# Reading a nanobody interface with a Usp family protein

The target is a putative Usp family protein from Mycobacteriales.

Target sequence: MSVILSYVPTVEGRGALAFGFSEAHMRATDLVVIADGNSASADGFEAELQSAREEADAAGVDYRIARNEPGRSHADNLIDASYDSAAELLVLGMRRRSPVGKLLMGSVAQRVLLEAQCPVVGVKPPVAAEV

Starting nanobody, numbered sequentially rather than by an antibody scheme: QVQLQESGGGLVQAGGSLRLSCAASGNIGSIYRMGWYRQAPGKEREFVASIYSNGRTSYADSVKGRFTISRDNAKNTVYLQMNSLKPEDTAVYYCAVWVNVPGRPPSEDGYWGQGTQVTVSS

A model of the two together, with the target as the first chain:
């Protein structure tokens, strides 16, 4: 069984990191990190994940990092992964409400919530990270 | 543990049609996604089309309306019907499959065929 983590180099994507690792630990699953764009480079991505990686290693969470397929969107790659029967949960980052109280949801989150074949959880970043 | 064999490639004039086939063998009971990719000389491999175990399909924008992916579950075979072919469709076409393995995480990489050449002359 696996937890799927959507990672993008945004406030939303970074806000989901610790939750994804924590869920994999709590569920006794491995973690599949699906990374978008330039953040998929091994050096840059691993540096950004350093604290979450240390926590995962201490907790014994097995993980791997997958890059998006060329020619398929990040949403497509997440939806593809959700069709695997081993996919227990898909974790993605979401913005907090706008200044006028409306929930802002990007196109990736909309597609994944509508089209994924496994449970999906939207994670809002810590309040300090939004600043 | 999945082996793939593509067939149906060849030379065709622009505006023509071809039908590609890909037969899967080995540990095939766990296939959840099958797809077609292509690679032109000097370019990276690009997505063409995929079909999920529930029959849902996805296409690259460059082929929508011209290509149709389908599958025959009894034969473990995926097809790509290519109509209104253009010179820019010239490439080696690869079949790929993704499998569920109980107790293991989803694979990042699929199983790939050896490819079949499609050449569209102007």
């Amino acid at each position: 069984m696996s937890v799927i983590l959507s990672y993008v180099p945004t406030v939303e994507g970074r806000g989901a990191l610790a939750f994804g690792f924590s869920e994999a630990h709590m569920r006794a699953t491995d973690l599949v990190v699906i990374a978008d764009g330039n953040s998929a480079s091994a050096d840059g991505f691993e540096a950004e994940l350093q604290s979450a990686r240390e926590e995962a290693d201490a907790a014994g969470v097995d993980y791997r990092i997958a890059r998006n397929e060329p020619g398929r969107s990040h949403a497509d790659n997440l939806i593809d992964a959700s069709y695997d029967s081993a996919a227990e949960l898909l974790v993605l980052g979401m913005r907090r409400r706008s200044p006028v109280g409306k929930l802002l949801m990007g196109s990736v989150a909309q597609r994944v919530l509508l089209e994924a074949q496994c449970p999906v959880v939207g994670v809002k970043p810590p309040v300090a990270a939004e600043v | 543990q999945v082996q793939l064999q593509e067939s149906g490639g060849g030379l065709v004039q622009a505006g023509g049609s071809l039908r590609l086939s890909c037969a899967a063998s080995g540990n095939i009971g766990s296939i959840y996604r099958m797809g077609w990719y292509r690679q032109a000389p000097g370019k990276e491999r690009e997505f063409v089309a995929s079909i999920y175990s529930n029959g849902r399909t996805s296409y690259a924008d460059s082929v929508k309306g011209r290509f149709t992916i389908s599958r025959d579950n009894a034969k473990n075979t995926v097809y790509l019907q290519m109509n209104s072919l253009k010179p820019e469709d010239t490439a080696v076409y690869y079949c790929a499959v993704w499998v569920n393995v109980p107790g293991r995480p989803p694979s990042e990489d699929g199983y790939w065929g050896q490819g079949t050449q499609v050449t569209v002359s102007s």

All structures and changes in binding described here are computed predictions, not experimental observations.

## The surface around target R72 and D80

Binder R33, in CDR1, forms salt bridges with target E69 and D80 while lying close to the like-charged target R72. How does R33K fare?

Result: The variant ranks worse, and the starting sequence remains the working design. No reliable pose emerges. Lysine keeps the charge, so arginine's reach or hydrogen bonding may matter, at least in this sequence background.

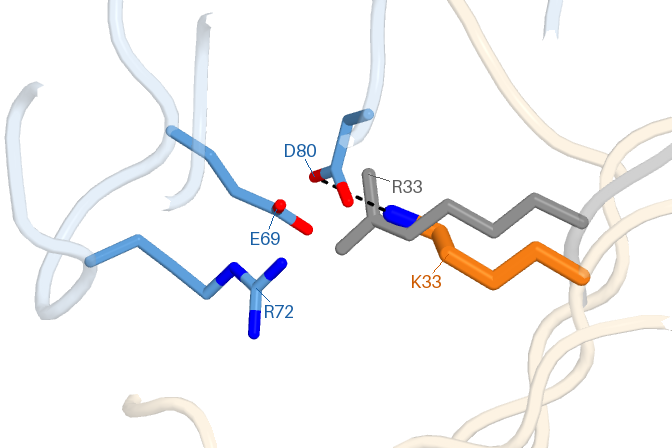
Binder R33K, with the old side chain in gray, the new one in orange and target E69, R72 and D80 in blue. Only one of the repeated predictions is pictured each time, with dashes for its possible hydrogen bonds; only those that persist from model to model count as bonds in the text.

Binder S50, in CDR2, only grazes target R72. What happens when S50E puts a negative charge there?

Result: Predicted affinity is lower, and S50 stays. The variant cannot be placed with confidence. One possibility is that an acid sits poorly so near target D80, whatever its attraction to R72.

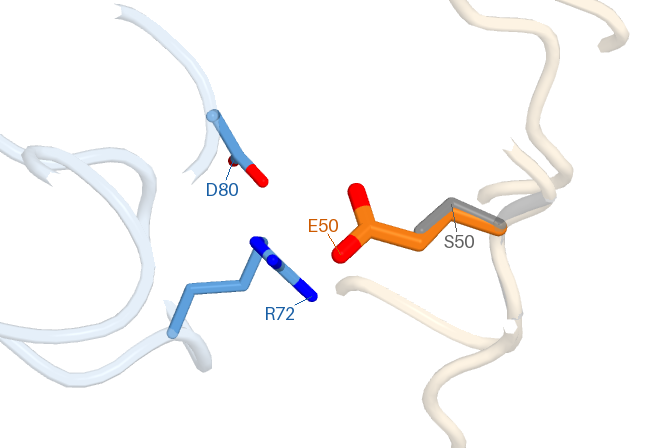
Binder S50E, overlaid on the earlier design's pose, with target R72 and D80.

Binder S58, in CDR2, lies at the fringe of target R72. Binder N100, in CDR3, rests against target D84 and S85 and hydrogen-bonds to the S85 backbone. What do S58F and N100P do together?

Result: The pair is predicted to impair binding and is dropped. Its pose is uncertain. Proline removes a polar side chain and restricts the loop, while phenylalanine adds bulk, so either could be responsible.

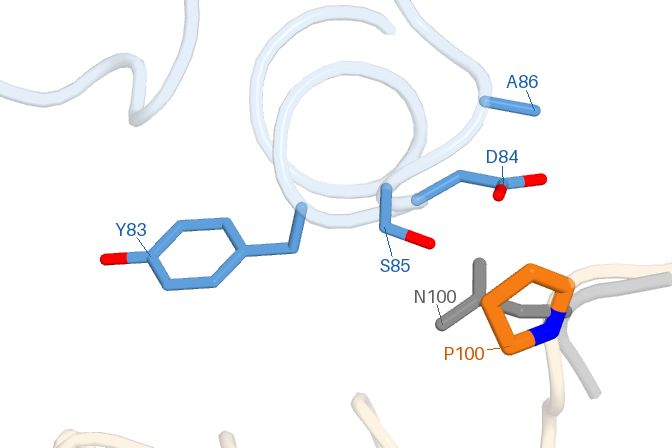
Binder N100P beside target Y83, D84, S85 and A86.

Binder R33 still bridges target E69 and D80. How does an aromatic replacement, R33Y, compare?

Result: It ranks worse, so arginine is retained. There is no dependable pose to inspect, but a neutral tyrosine cannot form salt bridges, which suggests that these target acids favor a positive partner.

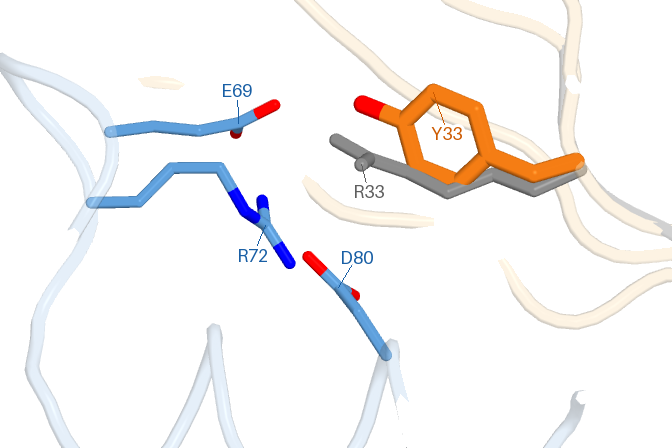
Binder R33Y, superimposed on the earlier design's pose, with target E69, R72 and D80.

Binder S58 makes marginal contact with target R72, and binder E108, in CDR3, leans on target A66. What follows from S58K with E108I?

Result: Predicted affinity is lower, and neither replacement is kept. The new contacts are unresolved. Lysine might repel target R72, or isoleucine might remove a useful charge near target R64 and R67; the pair does not separate these explanations.

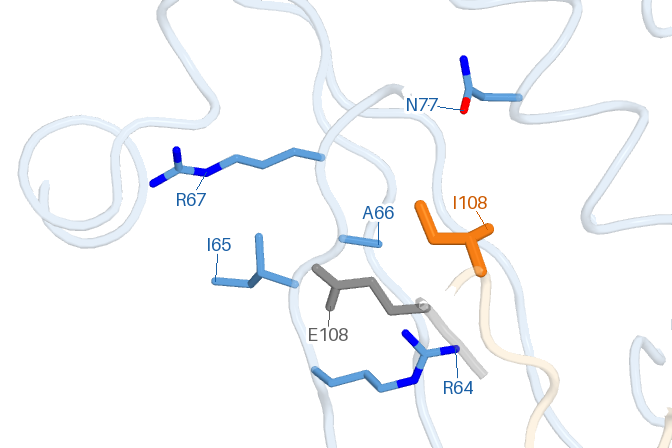
Binder E108I, overlaid on the earlier design's pose, near target R64, A66 and R67.

## The CDR2 face

Binder Y52 hydrogen-bonds to target R72 and D80 and lies against D80 and Y83. What is the effect of Y52I?

Result: The replacement is predicted to impair binding, and Y52 stays. No trustworthy pose is available. Isoleucine is hydrophobic but lacks the flat ring and hydroxyl that probably let tyrosine pack and hydrogen-bond at once.

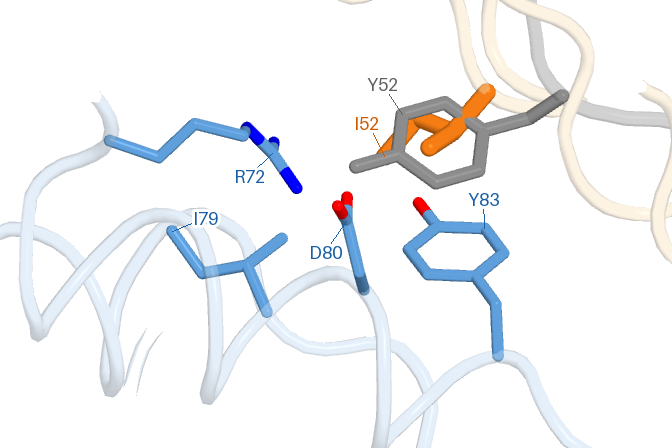
Binder Y52I with target R72, I79, D80 and Y83.

The same tyrosine contacts both an acid and a base, target D80 and R72. How does Y52R rank?

Result: It ranks worse and is set aside, again without a clear pose. Arginine could in principle pair with target D80, but repulsion from R72 and the loss of ring contact with Y83 may outweigh that.

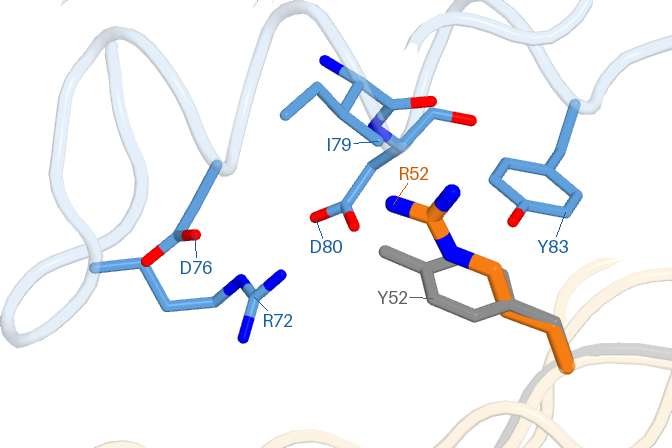
Binder Y52R, placed on the earlier design's pose, with target R72, D76, I79, D80 and Y83.

Binder S58 scarcely reaches target R72. What does S58N do on its own?

Result: Predicted affinity is far higher, and this variant becomes the working design. N58 itself still only brushes target R72. Elsewhere, binder Y52 gains contact with target I79 and loses its hydrogen bond to R72, binder N100 gains a hydrogen bond to target S85, and binder E108 moves from target A66 to R64. The interface may settle differently, but the contacts at position 58 do not explain so large a gain.

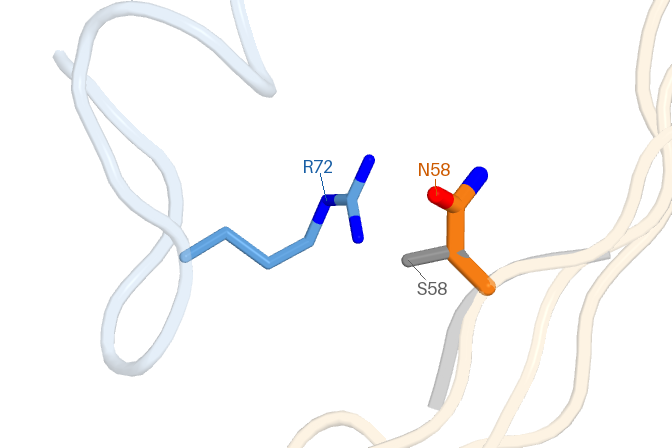
Binder S58N beside target R72.

## The loops around target D84

In the working design, binder N100 hydrogen-bonds to target D84 and S85. What happens when N100S shortens the side chain?

Result: The variant ranks better, so N100S joins S58N in the working design. Serine keeps those hydrogen bonds and adds one to the target S85 backbone. Binder P105 now meets target R64, and binder P106 gains contact with target I4 and D84. A smaller polar residue plausibly lets CDR3 sit more snugly.

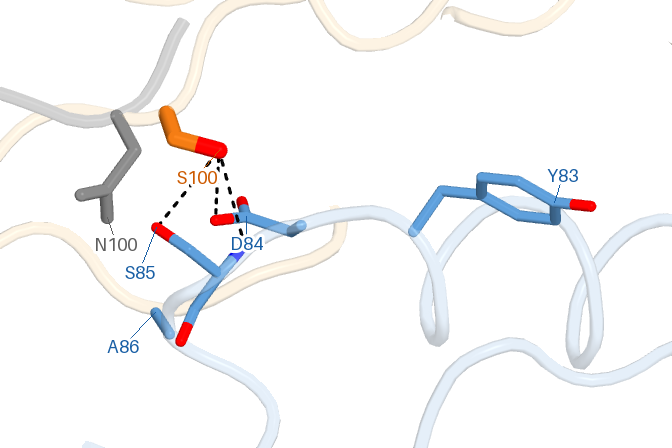
Binder N100S with target Y83, D84, S85 and A86.

Binder Y32, in CDR1, lies against target Y83 and D84, while binder P105, in CDR3, touches target R64. How do Y32S and P105L fare together?

Result: They are predicted to impair binding and are not carried forward. S32 hardly reaches the tyrosine's former partners, whereas L105 contacts target D30, V32 and R64. Binder R56 gains contact with target E115, but binder P106 loses target I4. Losing the ring, or proline's restraint on the loop, may cost more than leucine adds.

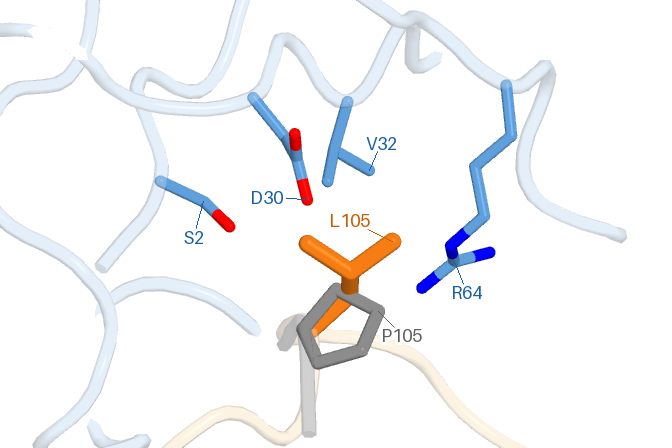
Binder P105L with target S2, D30, V32 and R64.

The ring of binder Y32 rests on target Y83 and the acidic D84. What does Y32K do?

Result: Predicted affinity is lower, so Y32 stays. Lysine still touches both residues and forms a salt bridge with D84. Binder Y52 and E108 also gain contacts, but binder S100 loses a hydrogen bond to target S85, and binder P105 and P106 lose target R64 and I4, respectively. The ring may support the fit of CDR3 in a way that a new charge pair cannot replace.

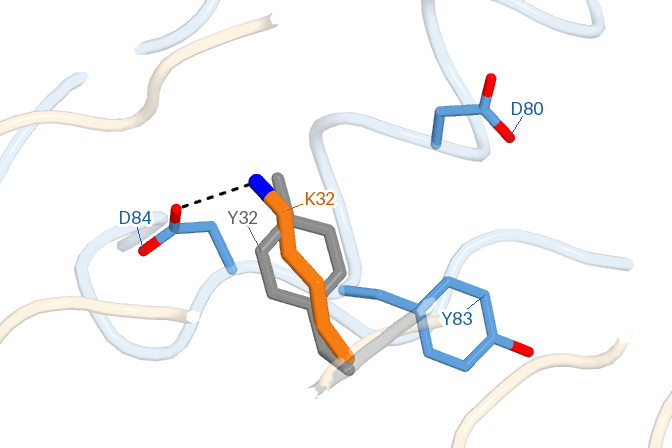
Binder Y32K with target D80, Y83 and D84.

## The charged patch at target E69 and R72

Binder S50 lightly touches target R72, and binder W98, in CDR3, just reaches target E69. What is the outcome of S50D with W98H?

Result: The variant ranks far worse and is discarded. D50 forms a salt bridge with target R72 and H98 stays at the edge of E69, but the pose shifts. Despite further new contacts with R72, binder Y32, F47 and Y52 lose their packing against target D84, R72 and I79, respectively, and binder R56 approaches the like-charged target R111. That disruption probably outweighs the salt bridge, although either replacement could cause it.

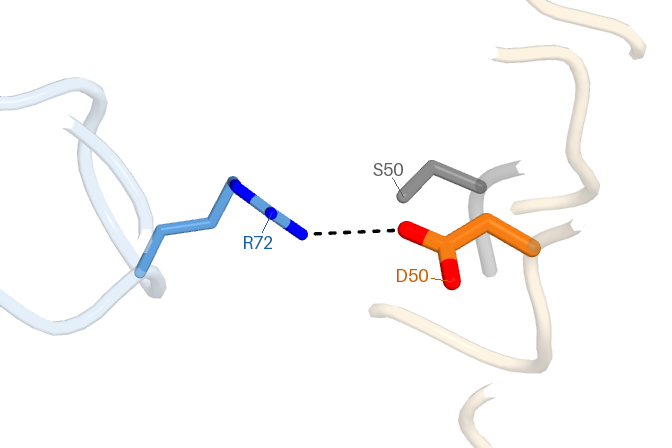
Binder S50D beside target R72.

Binder R33 continues to pair with target E69 and D80, close to R72. How does R33K fare in a design that now carries S58N and N100S?

Result: Predicted affinity is essentially unchanged, and the working design keeps R33. Lysine reproduces arginine's contacts, including the salt bridges. Positive charge appears sufficient here, and the contrast with the earlier R33K variant suggests that tolerance depends on the rest of the interface.

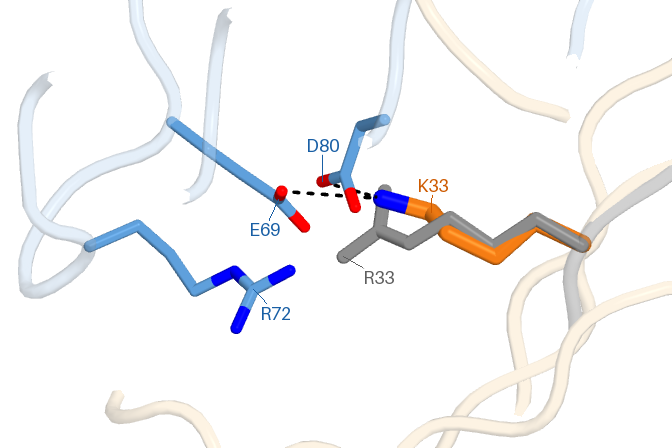
Binder R33K with target E69, R72 and D80.

Binder S50 sits at the margin of target R72, and binder P105 rests against target R64. What happens when S50D is combined with P105L?

Result: Predicted affinity is far lower, and both replacements are dropped. No reliable pose is found. Every variant with an acid at position 50 ranks worse, which casts suspicion on S50D, but neither it nor P105L is tested alone.

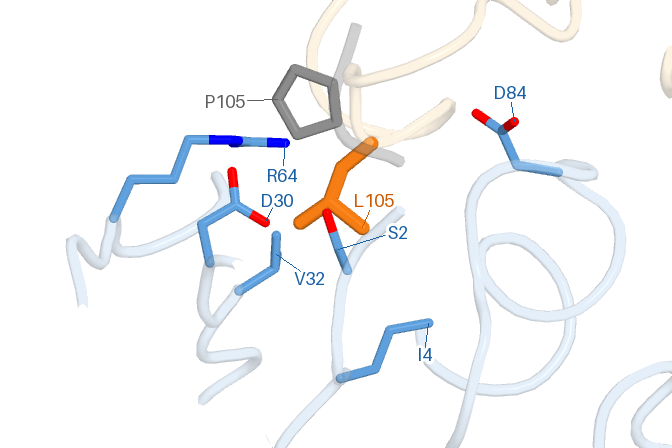
Binder P105L, overlaid on the earlier design's pose, near target D30, V32 and R64.

## The flanks at target R64, R67 and E115

Binder D109, in CDR3, forms a salt bridge with target R67. What does lengthening it with D109E do?

Result: The variant ranks about the same, and D109 stays. E109 makes no persistent contact with the target. Since the bridge disappears at no evident cost, it probably contributes little, as is common for charge pairs exposed to water.

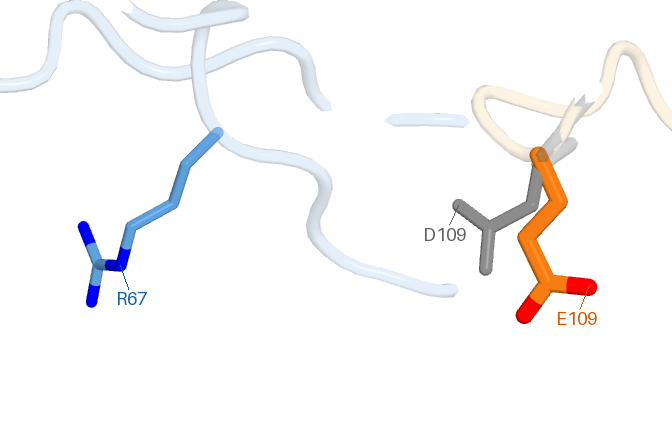
Binder D109E with target R67.

Binder R56, in CDR2, skims target Y83 and E115. Binder P106 nestles against target S2, I4, D84, A86 and A87, and its backbone hydrogen-bonds to target R64. How do R56K and P106Y fare together?

Result: The pair is predicted to improve binding, and both enter the working design. K56 forms a salt bridge with target E115. Y106 contacts target I4, V32, A81 and D84, with backbone hydrogen bonds to S2 and R64. Binder E108 gains contacts with target A66 and R67, while binder S100 loses a hydrogen bond to target S85 and binder P105 leaves target R64. The gain may come from the ring covering a largely hydrophobic patch, from the new charge pair, or from both.

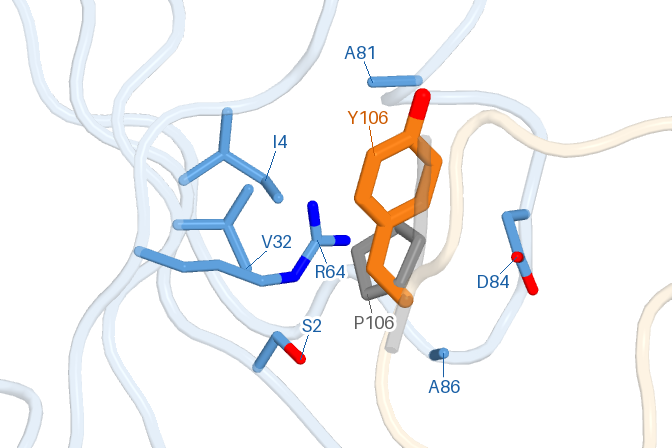
Binder P106Y among target S2, I4, V32, R64, A81 and D84.

## The whole interface

The best design carries R56K, S58N, N100S and P106Y. It ranks far better than the starting nanobody, and its interface is predicted with confidence.

Final sequence: QVQLQESGGGLVQAGGSLRLSCAASGNIGSIYRMGWYRQAPGKEREFVASIYSNGKTNYADSVKGRFTISRDNAKNTVYLQMNSLKPEDTAVYYCAVWVSVPGRPYSEDGYWGQGTQVTVSS

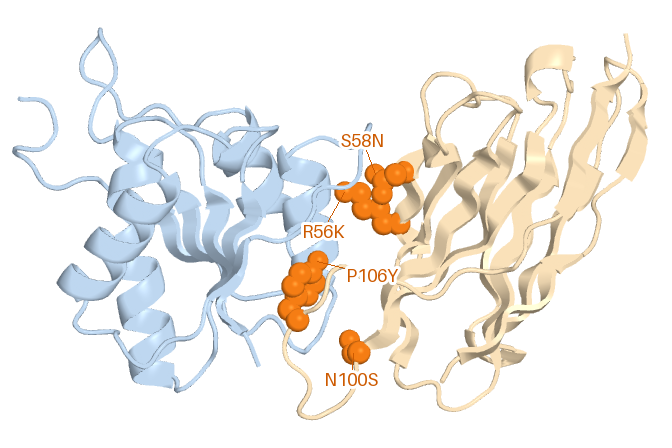
The final complex, with the target in pale blue, the binder in pale orange and side chains that differ from the start as orange spheres.

The predictions favor aromatic binder residues against target I79, D80, Y83 and D84, supplied by Y32 and Y52. They also favor a positive residue at binder position 33 to pair with target E69 and D80, with arginine the safer choice across backgrounds. Binder Y37, F47 and N54 contact target E69, R72 and Y83, respectively, although no variant tests their importance.

In CDR2, asparagine at position 58 brings a large predicted gain without an obvious direct contact to account for it. In CDR3, the preference is for a small polar residue at position 100, facing target D84 and S85. Tyrosine at binder position 106, over target I4, V32 and A81, is favored together with lysine at binder position 56, opposite target E115. Binder E108 complements target R64 and R67, while the salt bridge from binder D109 appears dispensable.

The predictions argue against acids at binder position 50, removing the rings at 32 or 52, and losing the charge at 33. S58F, S58K, W98H, N100P, P105L and E108I appear only in pairs that rank worse, so their individual effects remain open. A new salt bridge is not enough to raise predicted affinity on this surface, and it needs to be weighed against the packing lost around it.